An arginine juts from a helix on the surface of peptidase M52 from Actinomycetes, with a small alanine beside it and a glutamate one turn away. Our starting nanobody is modelled against this helix and the loop that follows it.

Target sequence: MTAAGPAAGSGGCRIVVIGVGNQFRRDDGAGPEVVARLSGRLPPGVGLLVSDGEPAALIEAWTGADVAMVVDIMLGDGSGAGRLHRIVPGQSGWPQERPVSSHGLGLAQAIGLATALGRMPGRLIVHAVEAADVGHGHQLTPVVAAAIGALAAAVERDVAAALAAGGPIR

Starting nanobody: QVQLVQSGGGLVQAGGSLRLSCAASVRLSDIYLIGWYRQAPGKQRELVADISSIGLENYADSGKGRFTISRDNAKNTVYLQMNRLKPEDTAVYYCHAFSNSQRGQQAWGQGTQVTVSS

Predicted complex (target, then binder):
């Protein structure tokens, strides 16, 4: 795995981090917030994007990447709000019964289509935080706001690991 | 392309105060995150404080309780109020922004020197 060659592209290890969400829907702004927070902290050359989760845009964003990371919320019944998840689709699978944000359908569609088209990144990692409230409004709930630092740190660790390995990580 | 123009800074005695300003070329509502990093000679750049488009403030431990970040949306300007300054706050301070676009775009200000004398 550390010996995995680079994915197709211009050369070197290409990493992209994609924050998925809508800053005007309360906790659905968590993904964009994490990416924005990381933008001053990540090494040069790491791609940083914000997306609304539309499948074609996601595929375009991660095509050619050795490692792509999606940062999104996860919907639940509220009892686990603020809890962090790290999911590697394809290795552990995405449970069909697991709640996902309104963007999760788009992510599942993007994965399916990209797989069929041979346009998956070398590795896709999803970092998620369980949302408490996705109603109209632009403030994160206190519990999700408190988790943003830890979510950003988890992404940063995976970026560092990918750079050290020169390619996809576990 | 977001451009950031910094002002403020300078020489101050320990215990003193300074306010740094960072004016953006776009509306602050179009900037996901804007804030300040600093770099002292021989040290790595470190976060000082930032504020998101939704008002979420974040402070590094080194300035917590002494520094306050704020926005003036009408002037497209972010301020860093630095109180009770210490010699270890001496550094070049850089404004940084991550813009509100689907492709993301970051910008850095030109830097301003803050020097705190004992």
């Amino acid at each position: 795995m550390t010996a995995a060659g680079p994915a197709a592209g211009s050369g070197g290890c290409r990493i992209v981090v994609i924050g998925v969400g809508n800053q005007f829907r309360r906790d659905d702004g968590a993904g964009p917030e994490v990416v924005a927070r990381l933008s001053g902290r990540l090494p040069p050359g790491v791609g940083l994007l914000v997306s609304d989760g539309e499948p074609a845009a996601l595929i375009e964003a991660w095509t050619g990447a050795d490692v792509a990371m999606v940062v999104d919320i996860m919907l639940g019944d509220g009892s686990g709000a603020g809890r962090l998840h790290r999911i590697v689709p394809g290795q552990s699978g995405w449970p069909q019964e697991r709640p996902v944000s309104s963007h999760g359908l788009g992510l599942a569609q993007a994965i399916g289509l990209a797989t069929a088209l041979g346009r998956m990144p070398g590795r896709l990692i999803v970092h998620a935080v369980e949302a408490a409230d996705v109603g109209h409004g632009h403030q994160l709930t206190p519990v999700v706001a408190a988790a943003i630092g830890a979510l950003a740190a988890a992404v940063e660790r995976d970026v560092a690991a990918a750079l050290a390995a020169g390619g996809p990580i576990r | 392309q977001v451009q950031l123009v910094q002002s403020g800074g300078g020489l101050v005695q320990a215990g003193g105060s300074l306010r740094l300003s960072c004016a953006a070329s776009v509306r602050l509502s179009d900037i996901y995150l804007i804030g300040w990093y600093r770099q002292a000679p021989g040290k790595q750049r470190e976060l000082v404080a930032d504020i998101s488009s939704i008002g979420l403030e974040n402070y590094a431990d080194s300035g917590k309780g002494r520094f306050t970040i704020s926005r003036d949306n009408a002037k497209n300007t972010v301020y860093l109020q630095m109180n009770r300054l210490k010699p270890e706050d001496t550094a070049v301070y850089y404004c940084h922004a991550f813009s509100n676009s689907q492709r993301g775009q970051q910008a850095w200000g030109q830097g301003t020197q803050v020097t705190v004398s004992s």

Every structure here is computed, and the effect of each replacement is inferred from those predictions rather than measured. Each variant is made from, and compared with, the current lead, the best design up to that point.

The first variant is N58V, in the nanobody's CDR2, and predicted binding is improved. The asparagine has no steady partner, whereas valine rests against target R37, whose long hydrocarbon stem can suit a nonpolar neighbor. The benefit may also come from nearby changes: binder D50 gains a salt bridge to R37, the backbone of binder L56 hydrogen bonds to that arginine, and binder S52 bonds to target E33. This becomes the current lead.

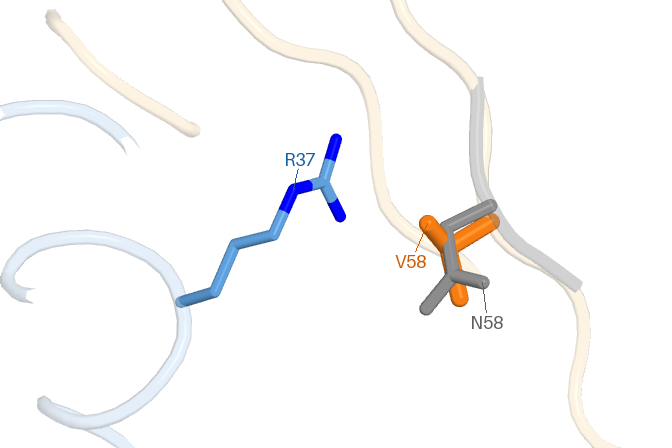
N58V beside target R37, with the old side chain in gray, the new one in orange and target residues in blue. Only one of the repeated predictions is pictured each time, with dashes for its possible hydrogen bonds; the discussion ignores those that don't recur across predictions.

Pairing S52N in CDR2 with F98M in CDR3 greatly reduces predicted binding. In the lead, the serine bonds to target E33 and the phenylalanine covers target V35, A36, S39 and V50. The variant cannot be placed reliably on the target, so there are no new contacts to show which replacement is responsible.

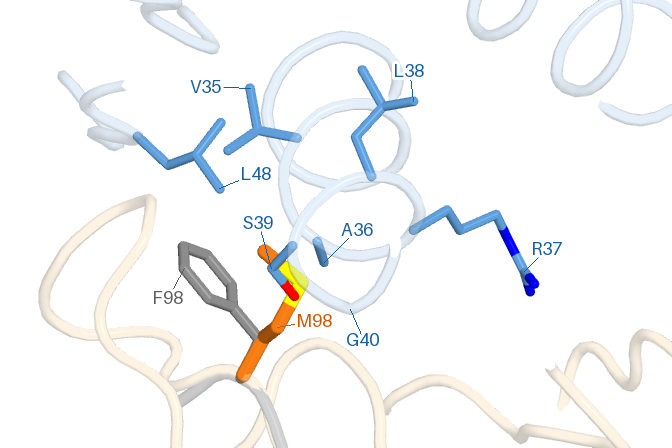
F98M laid onto the lead's pose, near target V35, A36, S39 and L48.

With L33I in CDR1 and V58E in CDR2, predicted binding is improved. Isoleucine touches target A36 and R37 just as leucine does. Glutamate replaces valine's nonpolar contact with salt bridges to target R37 and R41, while binder L56 moves its packing from target R37 to A145. Charge pairing is an appealing explanation, although neither replacement is tested alone. Both carry forward.

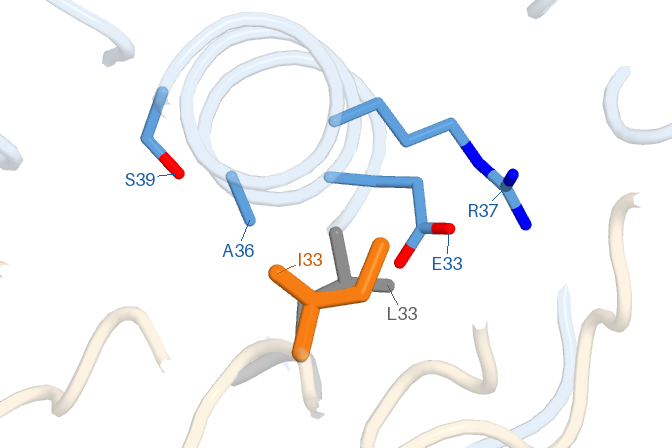
L33I among target E33, A36, R37 and S39.

Next come I33V and, in CDR3, R103G, which together reduce predicted binding. The shorter valine still touches target A36 but no longer reaches R37. Glycine keeps the arginine's backbone hydrogen bond to target V50, which needs no side chain, so the lost packing is the likelier cause.

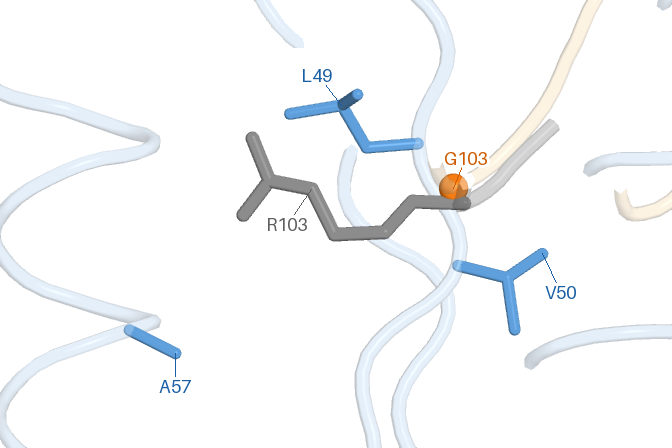
R103G near target L49, V50 and A57.

D30S in CDR1 plus L56E in CDR2 leaves predicted binding sharply reduced. Binder position 30 has no steady contact in either form. Leucine at 56 lies against target E33 and A145 and bonds to R37 through its backbone, while glutamate only grazes target E33, R37 and L140. Binder I54 also loses target L140. An acid may be unwelcome so near E33.

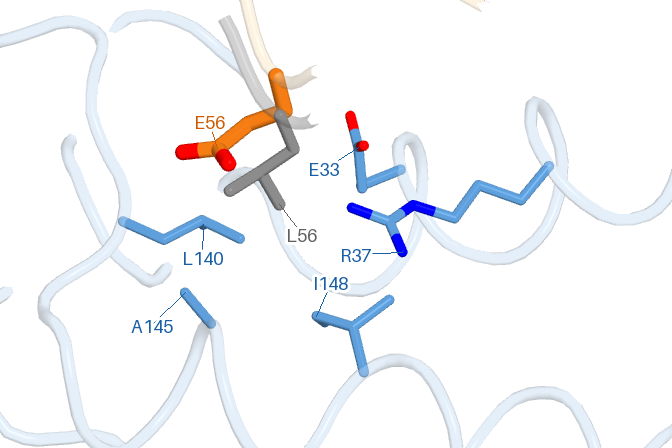
L56E with target E33, R37, L140, A145 and I148.

Combining Y32K in CDR1 with S99T in CDR3 reduces predicted binding. The tyrosine spreads over target Q23, P32, A36 and V50. Of these, lysine keeps only A36, and its new salt bridge to target E33 apparently does not compensate. Binder S53 loses its bond to target Q23, and the backbone bond to V50 passes from binder R103 to Q102. Neither residue at binder position 99 makes steady contact.

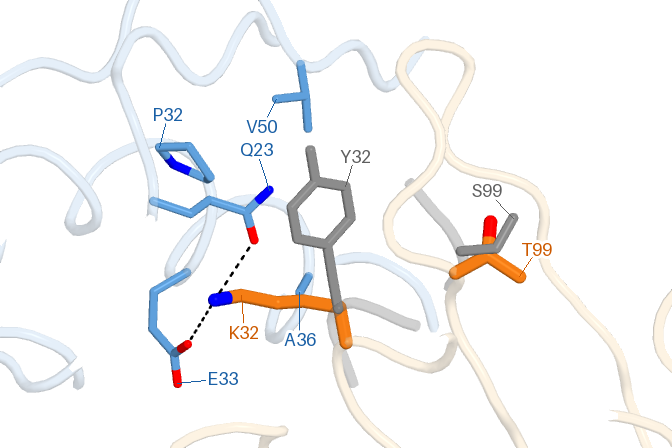
Y32K and S99T, shown with target Q23, P32, E33, A36 and V50.

For S52K with E58Q, predicted binding is reduced. Lysine turns the serine's hydrogen bond with target E33 into a salt bridge, but neutral glutamine gives up the bridges to target R37 and R41. The nanobody shifts, making some new contacts while its I33 and Y37 come away from those arginines. This suggests that the acid at 58 helps set the pose, though the bulkier lysine could also be responsible.

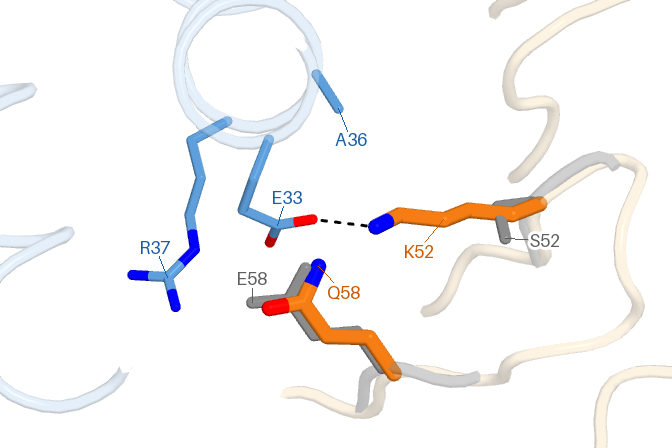
S52K and E58Q near target E33, A36 and R37, with the old binder laid onto the new pose.

Y32W and F98Y enlarge two aromatic side chains, and predicted binding is greatly reduced. Tryptophan keeps target P32 and A36 but loses Q23 and V50. Tyrosine at 98 keeps target V35, A36 and S39 but loses L48 and V50, perhaps because its hydroxyl suits that greasy patch poorly. The bonds from binder S53 to target Q23 and binder R103 to target V50 go too. Either replacement could be at fault.

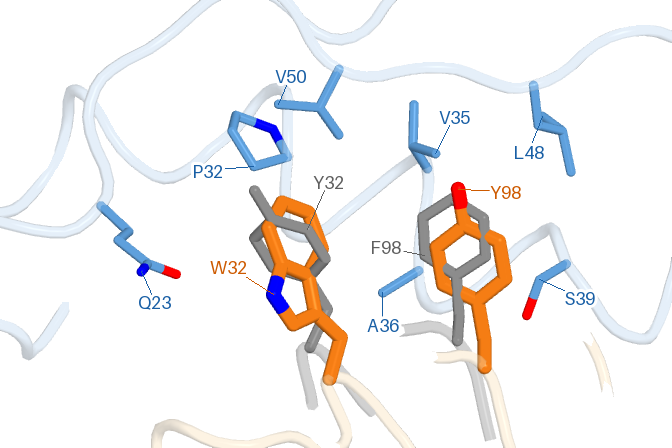
F98Y and Y32W with target Q23, P32, V35, A36, S39, L48 and V50.

L56E on its own strongly reduces predicted binding. The leucine's contacts with target E33, R37 and A145 disappear, and glutamate finds no lasting partner. Binder I33, S52 and I54 lose target R37, E33 and L140 respectively, despite new bonds elsewhere to the backbone of target S39 and G40. L56E is thus enough to account for the earlier loss alongside D30S.

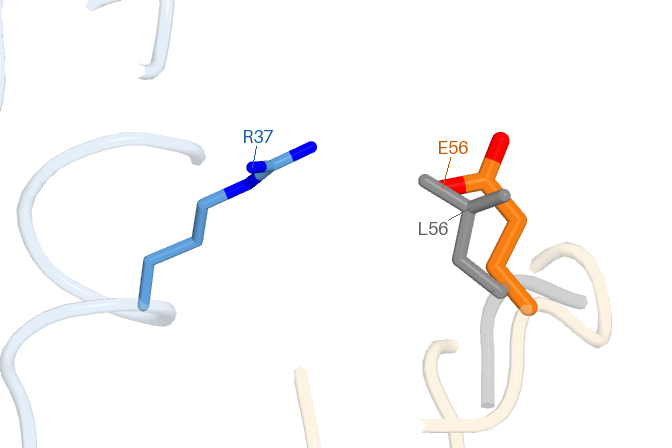
L56E near target R37, with the old binder overlaid on the new pose.

When S29F in CDR1 accompanies F98L, predicted binding is greatly reduced. The original serine only brushes target Q23, while the phenylalanine at 98 spans V35, A36 and S39 on the target's helix and L48 and V50 on its strand. Leucine may be too small for that span, but no dependable pose emerges to check the idea or to clear S29F.

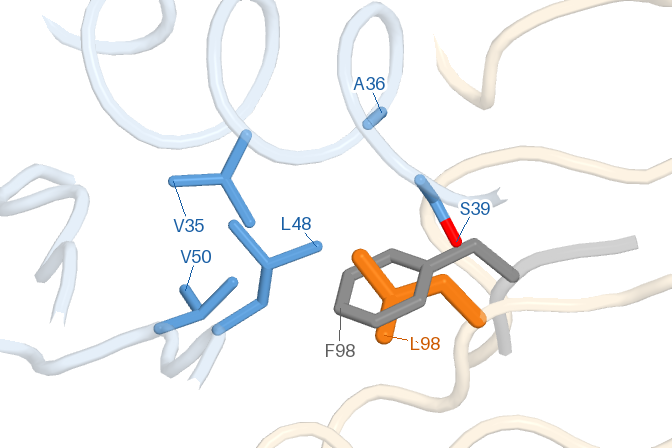
F98L with target V35, A36, S39, L48 and V50.

The variant carrying S52T and L56R has reduced predicted binding. Threonine loses the serine's hydrogen bond to target E33. Arginine forms a salt bridge with E33 but also brings its positive charge close to target R37, and binder I54 and R103 lose contacts. With opposite target charges side by side, a charge of either sign at binder position 56 probably meets some repulsion.

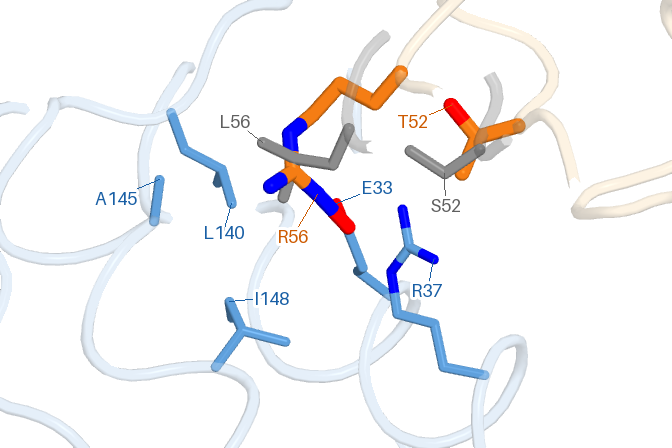
L56R and S52T near target E33, R37, L140, A145 and I148.

L56D and E57S, neighbors in CDR2, together cut predicted binding severely. In the lead, the leucine sits by target E33 and A145 and the glutamate skims target R37. The variant shifts to a different pose, with aspartate bonding to target V88 and S92 and the serine's backbone to target Q91. Binder Y32, I33 and Y37 lose contacts at the original site, so the new bonds look like signs of displacement.

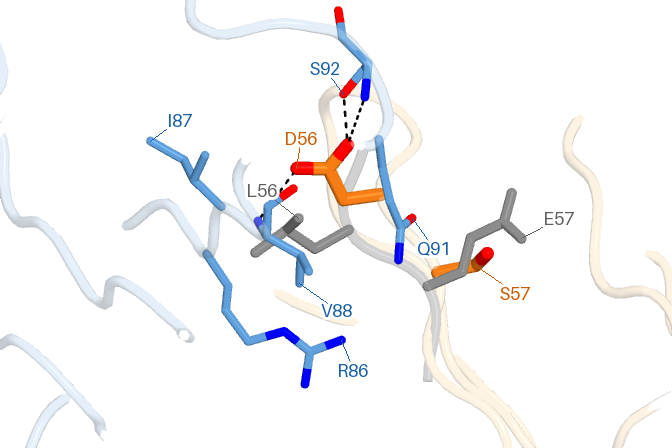
L56D and E57S near target V88, Q91 and S92, with the old binder laid onto the new pose.

Y32F removes just a hydroxyl group, and predicted binding is reduced. The ring still meets target Q23, A36 and V50, but it loses P32, and binder R103 loses its backbone bond to V50. The hydroxyl has no evident hydrogen bond to the target, so its role may be to help seat the ring and the adjacent CDR3.

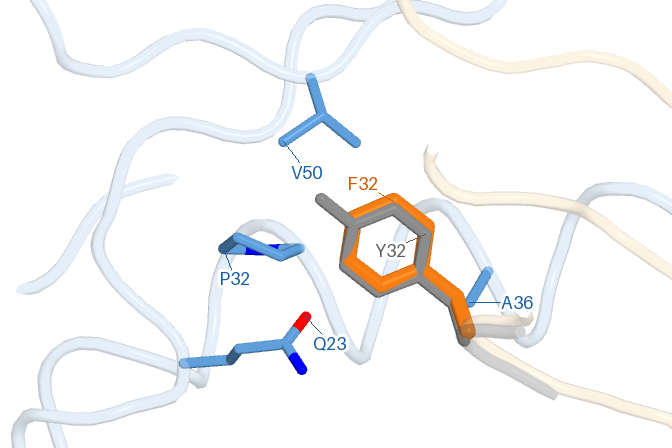
Y32F among target Q23, P32, A36 and V50.

Putting N100L and R103W into CDR3 greatly reduces predicted binding. Binder position 100 makes only glancing contact with target Q23 before and after. Tryptophan reaches target P6, L49 and A61, but the backbone bond to V50 is gone. That bond may be worth more than the added nonpolar contact, though N100L could contribute to the loss.

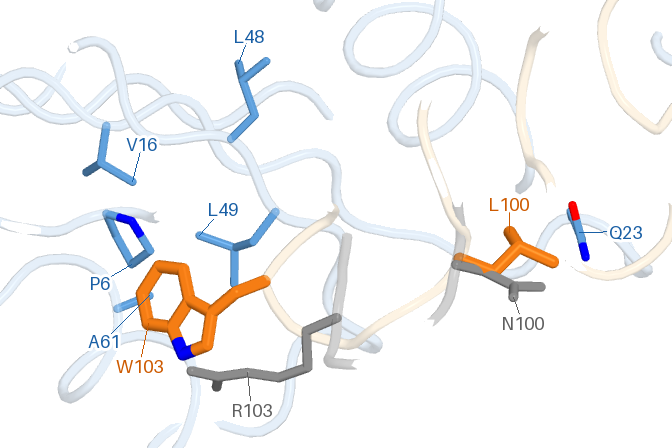
R103W and N100L with target P6, Q23, L49 and A61, the old binder overlaid on the new pose.

With R103G alone, predicted binding is essentially unchanged, and the current lead stays. The backbone bond to target V50 survives, while binder L56 trades packing against target A145 for R37. The arginine side chain at 103 appears dispensable, which points to I33V as the cause of the earlier reduction when the two were paired.

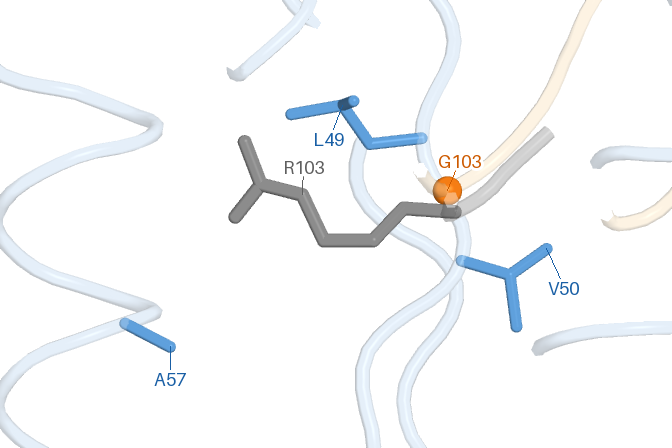
R103G alongside target L49, V50 and A57.

F98V together with R103N leaves predicted binding greatly reduced. The lead's ring contacts across the target's helix and strand, and its backbone bond to target V50, cannot be compared with anything, because the variant's placement is too uncertain. Since binder position 103 tolerates losing its side chain, suspicion falls on the small valine at 98, without proof.

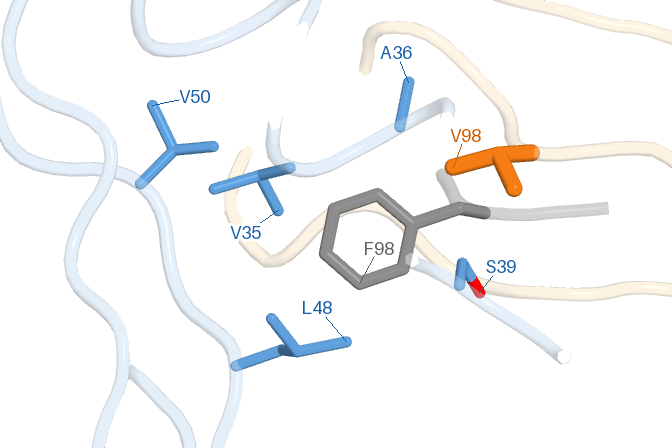
F98V with target V35, A36, S39, L48 and V50.

R103G returns with Q106N, also in CDR3, and predicted binding is improved. Glycine keeps the backbone bond to target V50. Asparagine, like the longer glutamine, touches target S39 and bonds to its backbone. Elsewhere, binder E58 gains packing against target R37 and binder Y32 loses target Q23. As R103G alone makes little difference, the gain probably comes from Q106N or the combination, but the contacts do not clearly explain it. Both replacements are kept.

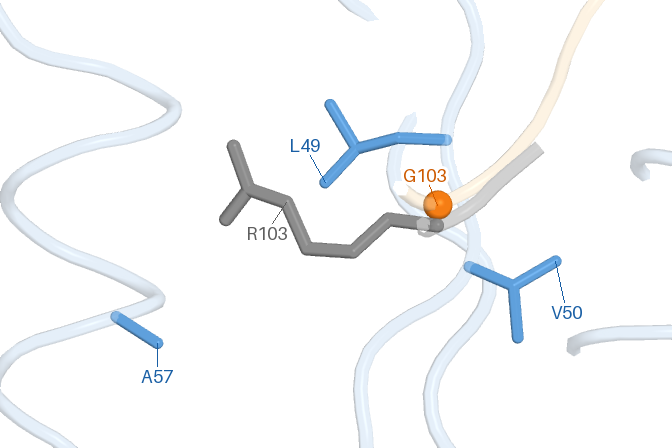
R103G shown with target L49, V50 and A57.

That variant is the best design overall. It carries L33I, N58E (by way of valine), R103G and Q106N, its modelled interface is confident, and its predicted binding is greatly improved over the start.

Final nanobody: QVQLVQSGGGLVQAGGSLRLSCAASVRLSDIYIIGWYRQAPGKQRELVADISSIGLEEYADSGKGRFTISRDNAKNTVYLQMNRLKPEDTAVYYCHAFSNSQGGQNAWGQGTQVTVSS

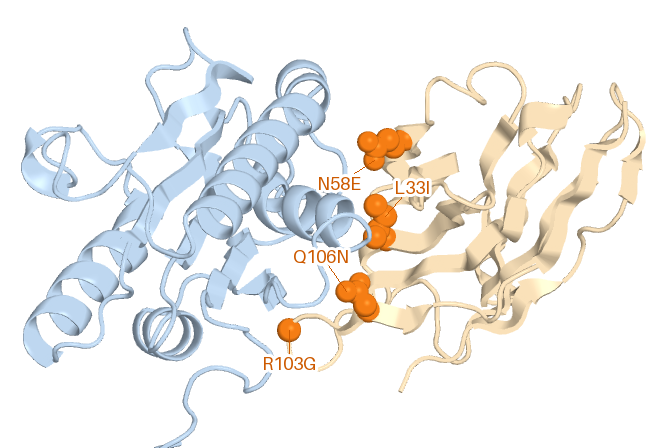
The final complex, with the target in pale blue, the binder in pale orange and side chains that differ from the start as orange spheres.

Around target R37, the predictions favor a glutamate at binder position 58 that can also pair with target R41, and a nonpolar residue at binder position 33 with the reach of isoleucine. They favor a small hydrogen bonding serine at 52, facing target E33, and an uncharged leucine at 56. Every variant with a charge at 56 fares worse, even one that gains a salt bridge.

Between the target's helix and strand, the predictions favor tyrosine at binder position 32, hydroxyl included, and phenylalanine at 98, although the latter is only ever replaced alongside another residue. Binder position 103 seems to need its backbone bond to target V50, for which glycine suffices, and a short amide at 106 suits target S39. The changes to avoid are resizing those aromatic side chains and adding charge or bulk at the expense of existing packing and hydrogen bonds.